# Nanobody substitutions against a D-Ala-D-Ala carboxypeptidase family metallohydrolase

Target, a D-Ala-D-Ala carboxypeptidase family metallohydrolase from Pseudomonadota: MSERISPHFRRGEFACSCGCGFDTVDHGTLEILEATREHFGVPVTVTSGCRCPEYNARIGGAAHSQHKVSRAADIQVKGVDPDEVHDWIDANFPFVSLGRYDTFTHVDTRSDGPARWDG

Starting nanobody (VHH), numbered sequentially along the chain: QVQLQESGGGLVQAGGSLRLSCAASGTIFSDDDMGWYRQAPGKEREFVATIKDDSIIKYADSVKGRFTISRDNAKNTVYLQMNSLKPEDTAVYYCAVALNRRGFRLYWGQGTQVTVSS

The two are predicted to dock like this:
């Protein structure tokens, strides 16, 4: 079991899917995920956390992806529509960046935000 | 390090007004977000308003048209003018600052009580 870094999350949940070991997460991003977990009261799955440059390029990620700098997470909330997750974070943390996707919600703490887009 | 101190809370009758202030210690830039949240007894803390660059402002739907956020960058202070107050506005109001130059950090004040009686 990886190190617990907040009440509901462990470091390993943010690890790059390629297995390179990149597993850091910005403290502020983690705070938004914790607030989301506390609000919905059900498990939050991090479907994508960190992406190293090579992995990001391989899967077609954006060149300036915030996953490359530990500021982003793609999440699913158990039993909750991704649009509902997106809308709640938008209403409660309008200063973070959000991407709306069919099967997950992208959240990031980019310094030049807030950005909003549809994936 | 940022420390936040709210003031201006109190008891007011429905339809009345209050002005909250929050003074920040530490370095805050005009493009850092300053804002307000509130928490009623037995409820979650909820967003009220935020301001960035003196002109980029967002309000919760429940307070639009009644509350006005503003800031004085020279004093590192954010204000919340609350008009047409309702019993539903009763809550502890918290000042917040979101810094993002060296990682995202959200700072909270201690809170000030607002009670709106009918």
């Amino acid at each position: 079991m990886s190190e617990r870094i907040s009440p509901h999350f462990r470091r390993g949940e943010f690890a790059c899917s390629c297995g390179c070991g990149f597993d850091t997460v910005d403290h502020g991003t983690l705070e938004i995920l914790e607030a989301t977990r506390e609000h919905f009261g059900v498990p939050v799955t991090v479907t994508s956390g960190c992406r190293c440059p090579e992995y990001n390029a391989r899967i077609g990620g954006a060149a300036h992806s915030q996953h490359k700098v530990s500021r982003a997470a793609d999440i699913q909330v158990k039993g909750v529509d991704p649009d509902e997750v997106h809308d709640w974070i938008d209403a409660n943390f309008p200063f973070v960046s959000l991407g709306r996707y069919d099967t997950f919600t992208h959240v990031d703490t980019r310094s030049d935000g807030p950005a909003r887009w549809d994936g | 390090q940022v420390q936040l101190q709210e003031s201006g809370g109190g008891l007011v009758q429905a339809g009345g007004s209050l002005r909250l202030s929050c003074a920040a210690s530490g370095t805050i830039f005009s493009d850092d977000d300053m804002g307000w949240y509130r928490q009623a007894p037995g409820k979650e803390r909820e967003f009220v308003a935020t301001i960035k660059d003196d002109s980029i402002i967002k309000y919760a739907d429940s307070v639009k048209g009644r509350f006005t956020i503003s800031r004085d960058n020279a004093k590192n202070t954010v204000y919340l003018q609350m008009n047409s107050l309702k019993p539903e506005d009763t809550a502890v109001y918290y000042c917040a600052v979101a810094l993002n130059r060296r990682g995202f950090r959200l700072y909270w004040g201690q809170g000030t009580q607002v009670t709106v009686s009918s």

All structures and binding outcomes described here were computed predictions, not measurements.

## 1. D33Y

According to the model, D33Y likely enhanced binding over the starting design. Binder position 33, in CDR1, lay against F95 in a target loop both before and after the substitution. Aspartate put a charge beside that nonpolar ring, whereas tyrosine offered a broad aromatic face, probably a better partner.

Elsewhere, binder R105 gained a hydrogen bond to target H27, and binder L106 came into contact with target F93. The design improved despite losing hydrogen bonds from binder K52 to the target G113 backbone and from binder N100 to target R71 and the R110 backbone. D33Y became the baseline.

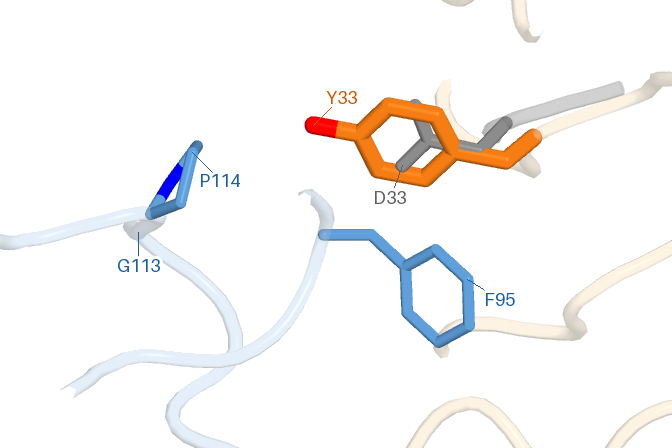
D33Y near target F95, G113 and P114, with the old side chain in gray, the new one in orange and target residues in blue. Throughout, dashed lines are the polar contacts of just the one model drawn; the text goes by what most predictions agree on, which may be fewer bonds.

## 2. N100F

The predicted effect of N100F on binding, judged against the baseline, was an improvement. In the baseline, this CDR3 asparagine rested against target S111. Phenylalanine kept that contact, extended to target F95 and T109, and formed a hydrogen bond to target R71 through its backbone.

Farther along the loop, binder F104 settled against target G28 and made backbone hydrogen bonds with target D26 and G28, while binder R105 lost its hydrogen bond to target H27. The new ring plausibly filled space beside target F95 and helped seat CDR3. The baseline became D33Y/N100F.

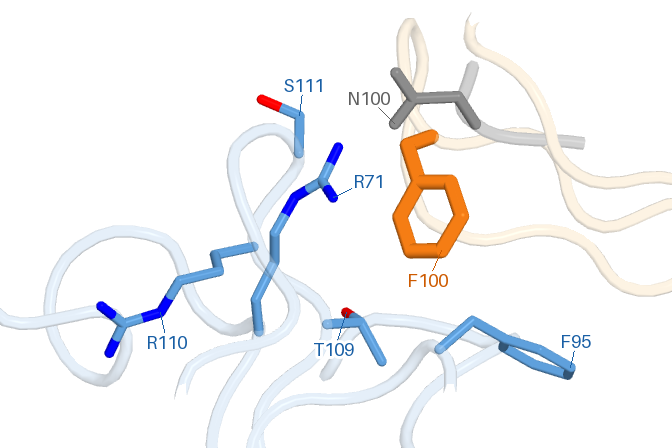
N100F shown with target R71, F95, T109, R110 and S111.

## 3. Y33L

The Y33L variant was predicted to associate with the target far less readily than the baseline. Leucine still touched target F95, as tyrosine had, but binder A98 lost contact with that residue, and binder F100 came away from both target F95 and T109.

Since aspartate and leucine both fared worse than tyrosine, removing the charge was apparently not enough. The large, flat ring may have held target F95 in place against the neighboring CDR3 residues. Y33 was retained.

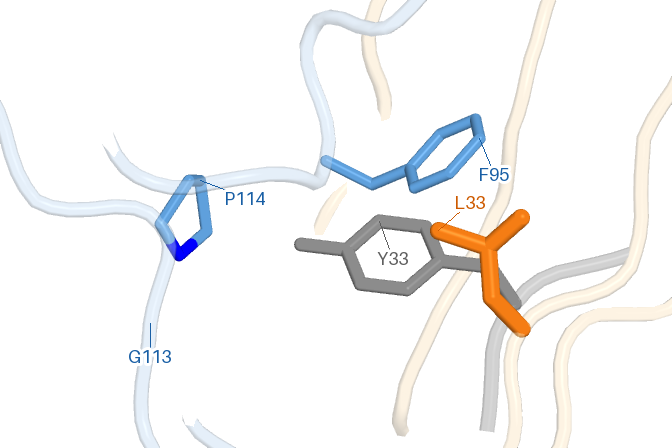
Y33L shown with target F95, G113 and P114.

## 4. F104Y

With F104Y, the predicted affinity of the binder fell sharply. Binder F104, in CDR3, had occupied a largely nonpolar site formed by target G28 and I32 in a helix and F95, V96 and T109 in loops. Tyrosine preserved the backbone hydrogen bonds to target D26 and G28 but no longer reached I32 or V96. The salt bridge between binder R105 and target D26 also disappeared, as did the contact between binder L106 and target F93.

The only chemical addition was a hydroxyl group, which suggested that the site had little room or hydrogen-bonding support for a polar tip. F104 stayed.

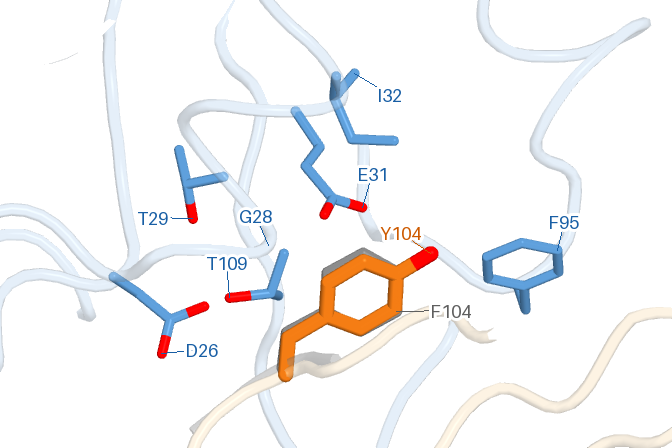
F104Y shown with target D26, G28, T29, E31, I32, F95 and T109.

## 5. F100L

When F100L was introduced, the computed verdict on binding was impairment. Leucine maintained the backbone hydrogen bond to target R71 and the contact with S111, but fell short of target F95 and T109. Binder F104 also lost target V96, binder L106 lost target F93, and the salt bridge from binder R105 to target D26 broke.

Much like the original asparagine, leucine seemed too short to span this site, even though it was hydrophobic. The baseline kept F100.

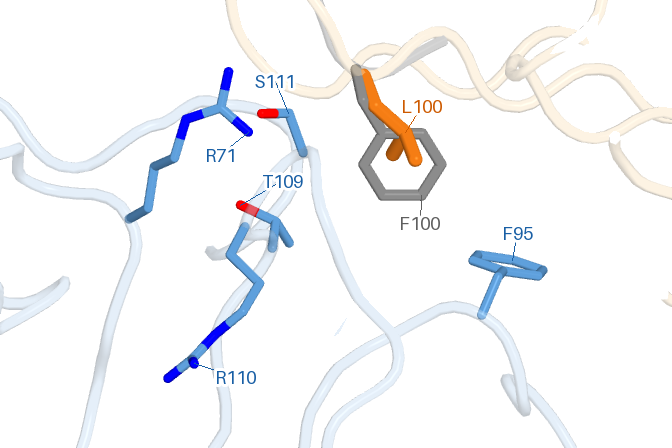
F100L shown with target R71, F95, T109, R110 and S111.

## 6. A98G

Introduced into the baseline, A98G produced a predicted loss in binding. The methyl group of this CDR3 alanine had sat against target F95, and glycine made no consistent contact with the target. Contacts of binder F104 with target V96 and binder L106 with target F93 were lost too.

Deleting the methyl probably left a small cavity, and the greater flexibility of glycine may have loosened the base of the loop. The substitution was not carried forward.

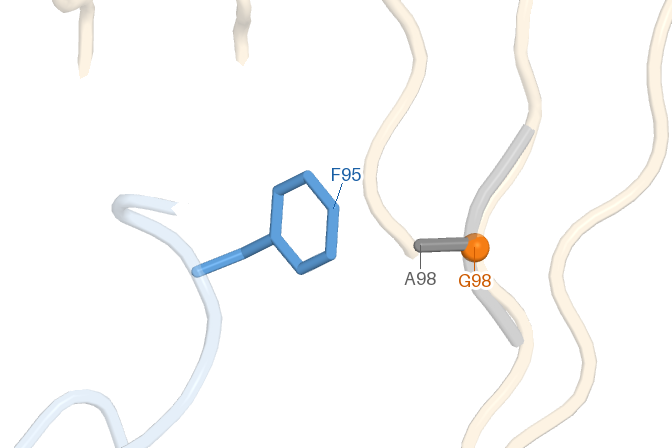
A98G shown with target F95.

## 7. F104E

From what the model showed, F104E likely diminished binding. Glutamate only grazed target D26 and G28, giving up the backbone hydrogen bonds and the nonpolar contacts that phenylalanine had made. Binder F100 gained contacts with target G28 and V96 while leaving S111, and the binder L106 backbone formed a hydrogen bond to target E31. Binder R105 lost its salt bridge to target D26.

Burying a carboxylate is costly, so the loop appeared to rearrange, with binder F100 partly covering the vacated surface. The contacts did not explain why this loss was smaller than that from tyrosine. The baseline was unchanged.

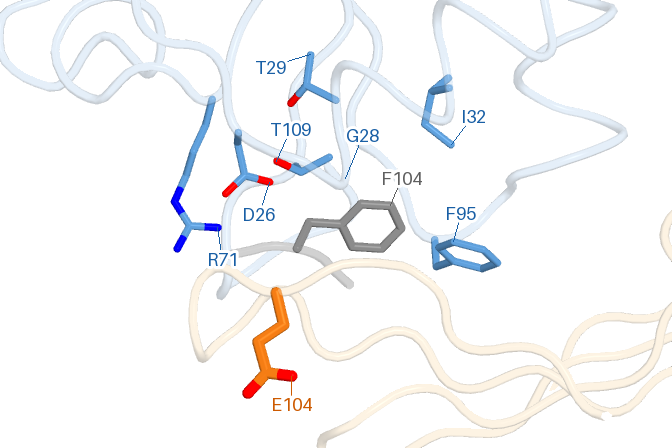
F104E shown with target D26, G28, T29, I32, R71, F95 and T109.

## 8. K58R

Judged against the baseline, the predicted effect of K58R on binding was about neutral. Both lysine and arginine at this CDR2 position lay against target P94. Arginine added a salt bridge to target D90 but also brought its positive charge close to target R116.

The attraction and repulsion may have canceled, and a salt bridge exposed to water often contributes little anyway. K58 was kept.

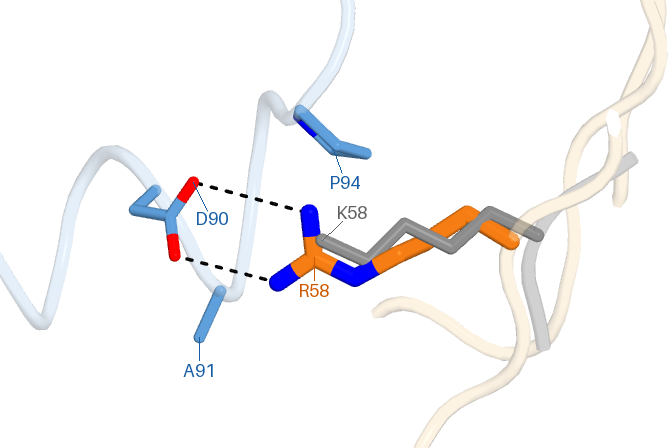
K58R shown with target D90, A91 and P94.

## 9. F100G

In the model, the F100G variant associated much less readily than the baseline. Glycine merely brushed target R71 and S111, without the backbone hydrogen bond or the ring contacts with target F95 and T109. Binder F104 lost target I32, binder L106 lost target F93, and binder R105 no longer paired with target D26.

The loss exceeded that seen with leucine, consistent with a side chain that both filled space and supported the rest of CDR3. F100 remained in place.

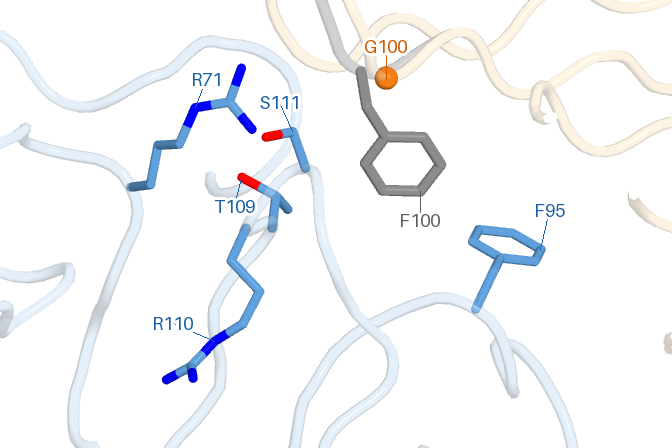
F100G shown with target R71, F95, T109, R110 and S111.

## 10. I56T

With I56T, the computed affinity for the target rose. Neither isoleucine nor threonine at this CDR2 position made lasting contact with the target. The one difference at the interface was that binder T50 now touched target F95.

A smaller, more polar, still beta-branched residue might have let CDR2 settle differently, but the contacts offered no direct explanation for the gain. The baseline became D33Y/I56T/N100F.

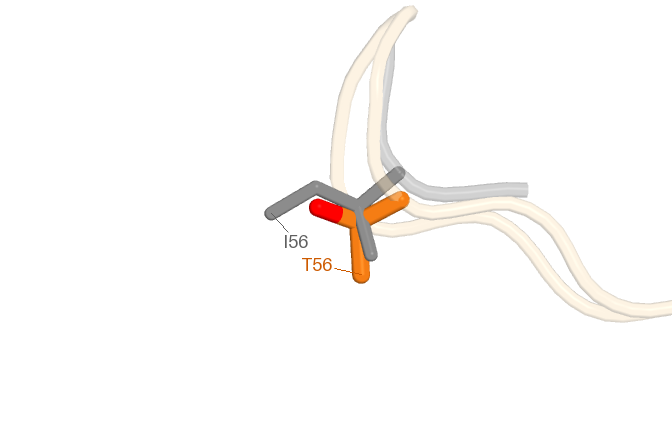
I56T, with no target residue near enough to be drawn.

## 11. A98R

Once A98R was introduced, the predicted verdict on binding was severe impairment. Alanine had fitted against target F95, whereas the model could not place the arginine variant on the target with confidence, so no new contacts could be assigned.

A long, charged side chain was probably incompatible with this tight, nonpolar spot. Together with the glycine result, this suggested that a methyl group was close to the ideal size. A98 was retained.

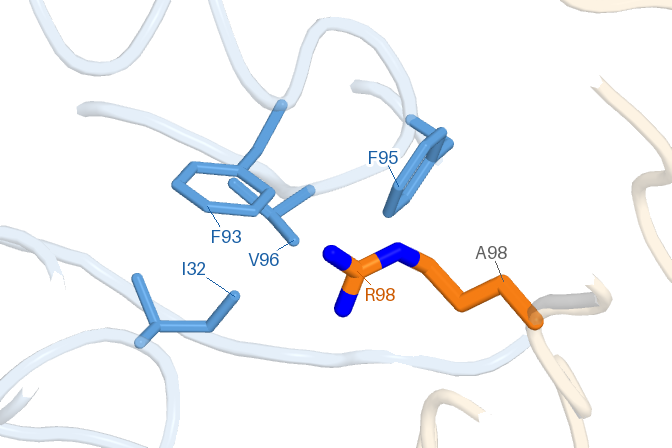
The A98R variant laid onto the earlier design's pose, with target I32, F93, F95 and V96.

## 12. F104K

Placed in the baseline, F104K produced a large loss in modelled binding. Like glutamate, lysine made only glancing contact with target D26 and G28, and the backbone hydrogen bonds and ring contacts of phenylalanine were gone. Binder F100 again traded target S111 for V96, the binder L106 backbone bonded to target E31, and the salt bridge from binder R105 to target D26 was lost.

A positive charge, a negative charge and a hydroxyl had now each been unfavorable here, pointing to a preference for a wholly nonpolar side chain. The baseline kept F104.

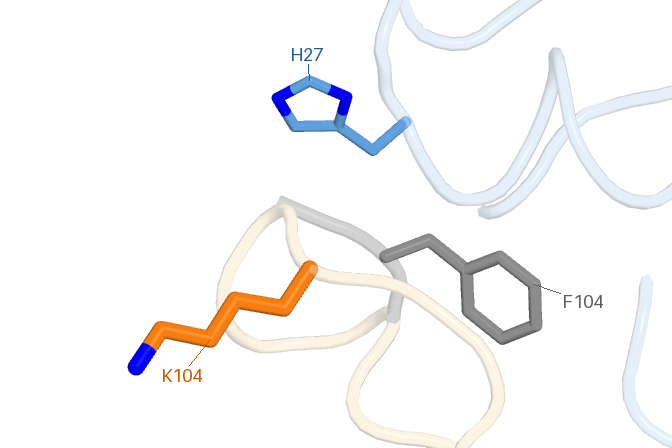
F104K with the old binder laid onto the new pose, shown with target H27.

## 13. G103Y

By the model's account, G103Y likely had little effect on binding. Glycine and tyrosine at this CDR3 position both only skimmed target D26 and R71. The backbone hydrogen bond to target R71 passed from binder F100 to binder R101 and R102. Binder L106 gained contact with target F95 as binder T50 lost it, and binder F104 lost target V96.

The added ring found no surface to cover, and the surrounding exchanges apparently balanced out. G103 stayed.

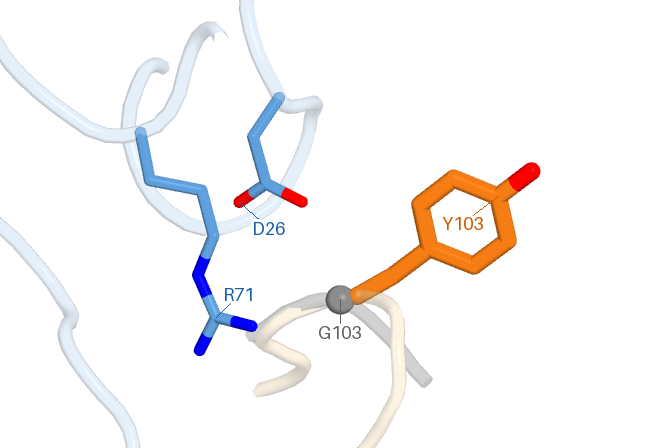
G103Y shown with target D26 and R71.

## 14. R105P

Relative to the baseline, the predicted effect of R105P on binding was a large reduction. This CDR3 arginine had formed a salt bridge with target D26 and lain along H27, whereas proline made only marginal contact with target H27, G28 and E31. The adjacent binder F104 lost its backbone hydrogen bonds to target D26 and G28, along with its packing against G28. A new backbone hydrogen bond from binder L106 to target E31 did not compensate.

Proline both removed the charge and restricted the backbone, so the loss could not be attributed to the salt bridge alone. R105 was kept.

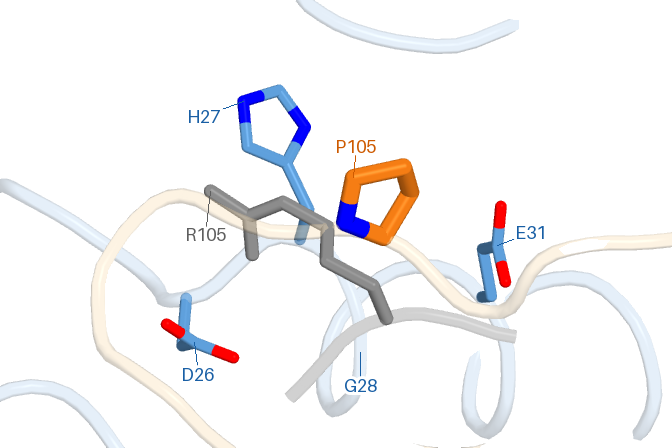
R105P shown with target D26, H27, G28 and E31.

## 15. R101S

The R101S variant was computed to associate less readily than the baseline. Arginine and serine at this CDR3 position each had only fleeting contact with target R71. Binder L106 gained contact with target F95, and binder T50 lost it.

The same exchange had occurred with the neutral G103Y, so the contacts did not account for this result. An indirect effect on loop shape or charge remained possible. The baseline kept R101.

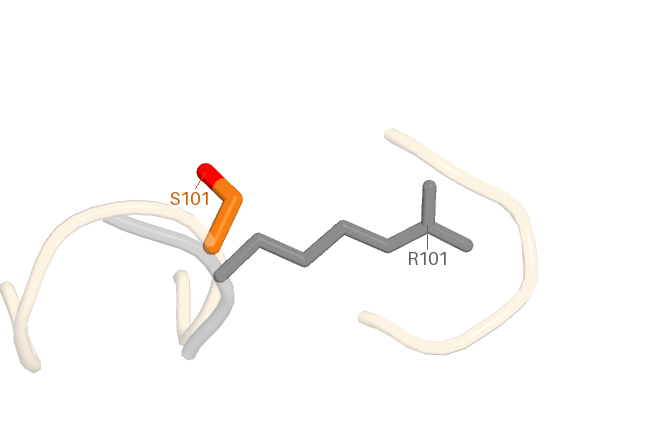
R101S, with no target residue close enough to be shown.

## 16. R102H

With R102H, the predicted affinity stayed about where it was. Both residues were at the fringe of target R71, and no other contacts changed. This CDR3 side chain probably faced solvent, where its size and charge mattered little. The substitution was not adopted.

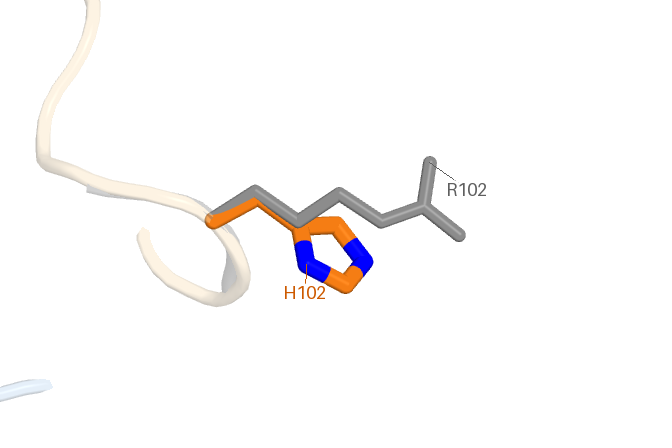
R102H, with no target residue within drawing range.

## 17. F100W

When F100W was introduced, the model's verdict on binding was impairment. Tryptophan maintained the contacts with target F95 and S111 and formed hydrogen bonds to the backbone of target T109 and R110, but the backbone hydrogen bond to target R71 was lost. Binder L106 again replaced binder T50 against target F95.

The bulkier indole may have displaced the loop enough to outweigh its new hydrogen bonds. With asparagine, leucine and glycine also inferior, phenylalanine appeared the best match in size and shape, and it was retained.

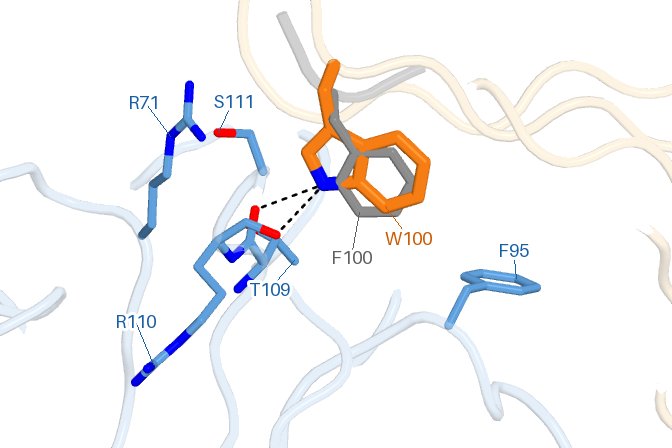
F100W shown with target R71, F95, T109, R110 and S111.

## Final design

The best design was D33Y/I56T/N100F. It was predicted to bind far better than the starting nanobody, and its interface was modelled with confidence.

Final sequence: QVQLQESGGGLVQAGGSLRLSCAASGTIFSDDYMGWYRQAPGKEREFVATIKDDSTIKYADSVKGRFTISRDNAKNTVYLQMNSLKPEDTAVYYCAVALFRRGFRLYWGQGTQVTVSS

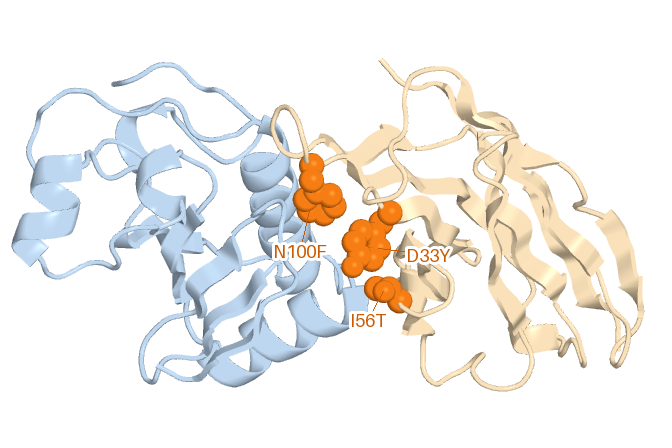
The whole final complex, with the target in pale blue, the binder in pale orange and the side chains that differ from the start as orange spheres.

## What the predictions favored

The predictions favored a closely fitted nonpolar cluster around target F95: tyrosine at binder position 33, alanine at 98, and phenylalanine at 100 and 104. Binder F104 also reached target I32 and V96 and anchored its backbone at target D26 and G28, beside the salt bridge from binder R105 to target D26. Threonine was preferred at binder position 56 and arginine at 101, for reasons the contacts did not reveal. Binder framework residues Y37, E44 and F47 extended the interface to target N92, H39 and P94, but were never varied.

The substitutions to avoid, in these predictions, were polar or charged groups at binder position 104, leucine or aspartate at 33, side chains smaller or larger than phenylalanine at 100, glycine or arginine at 98, and proline at 105. Binder positions 58, 102 and 103 tolerated the substitutions tried without benefit. Overall, the fit of the nonpolar core appeared to matter more than additional hydrogen bonds or salt bridges.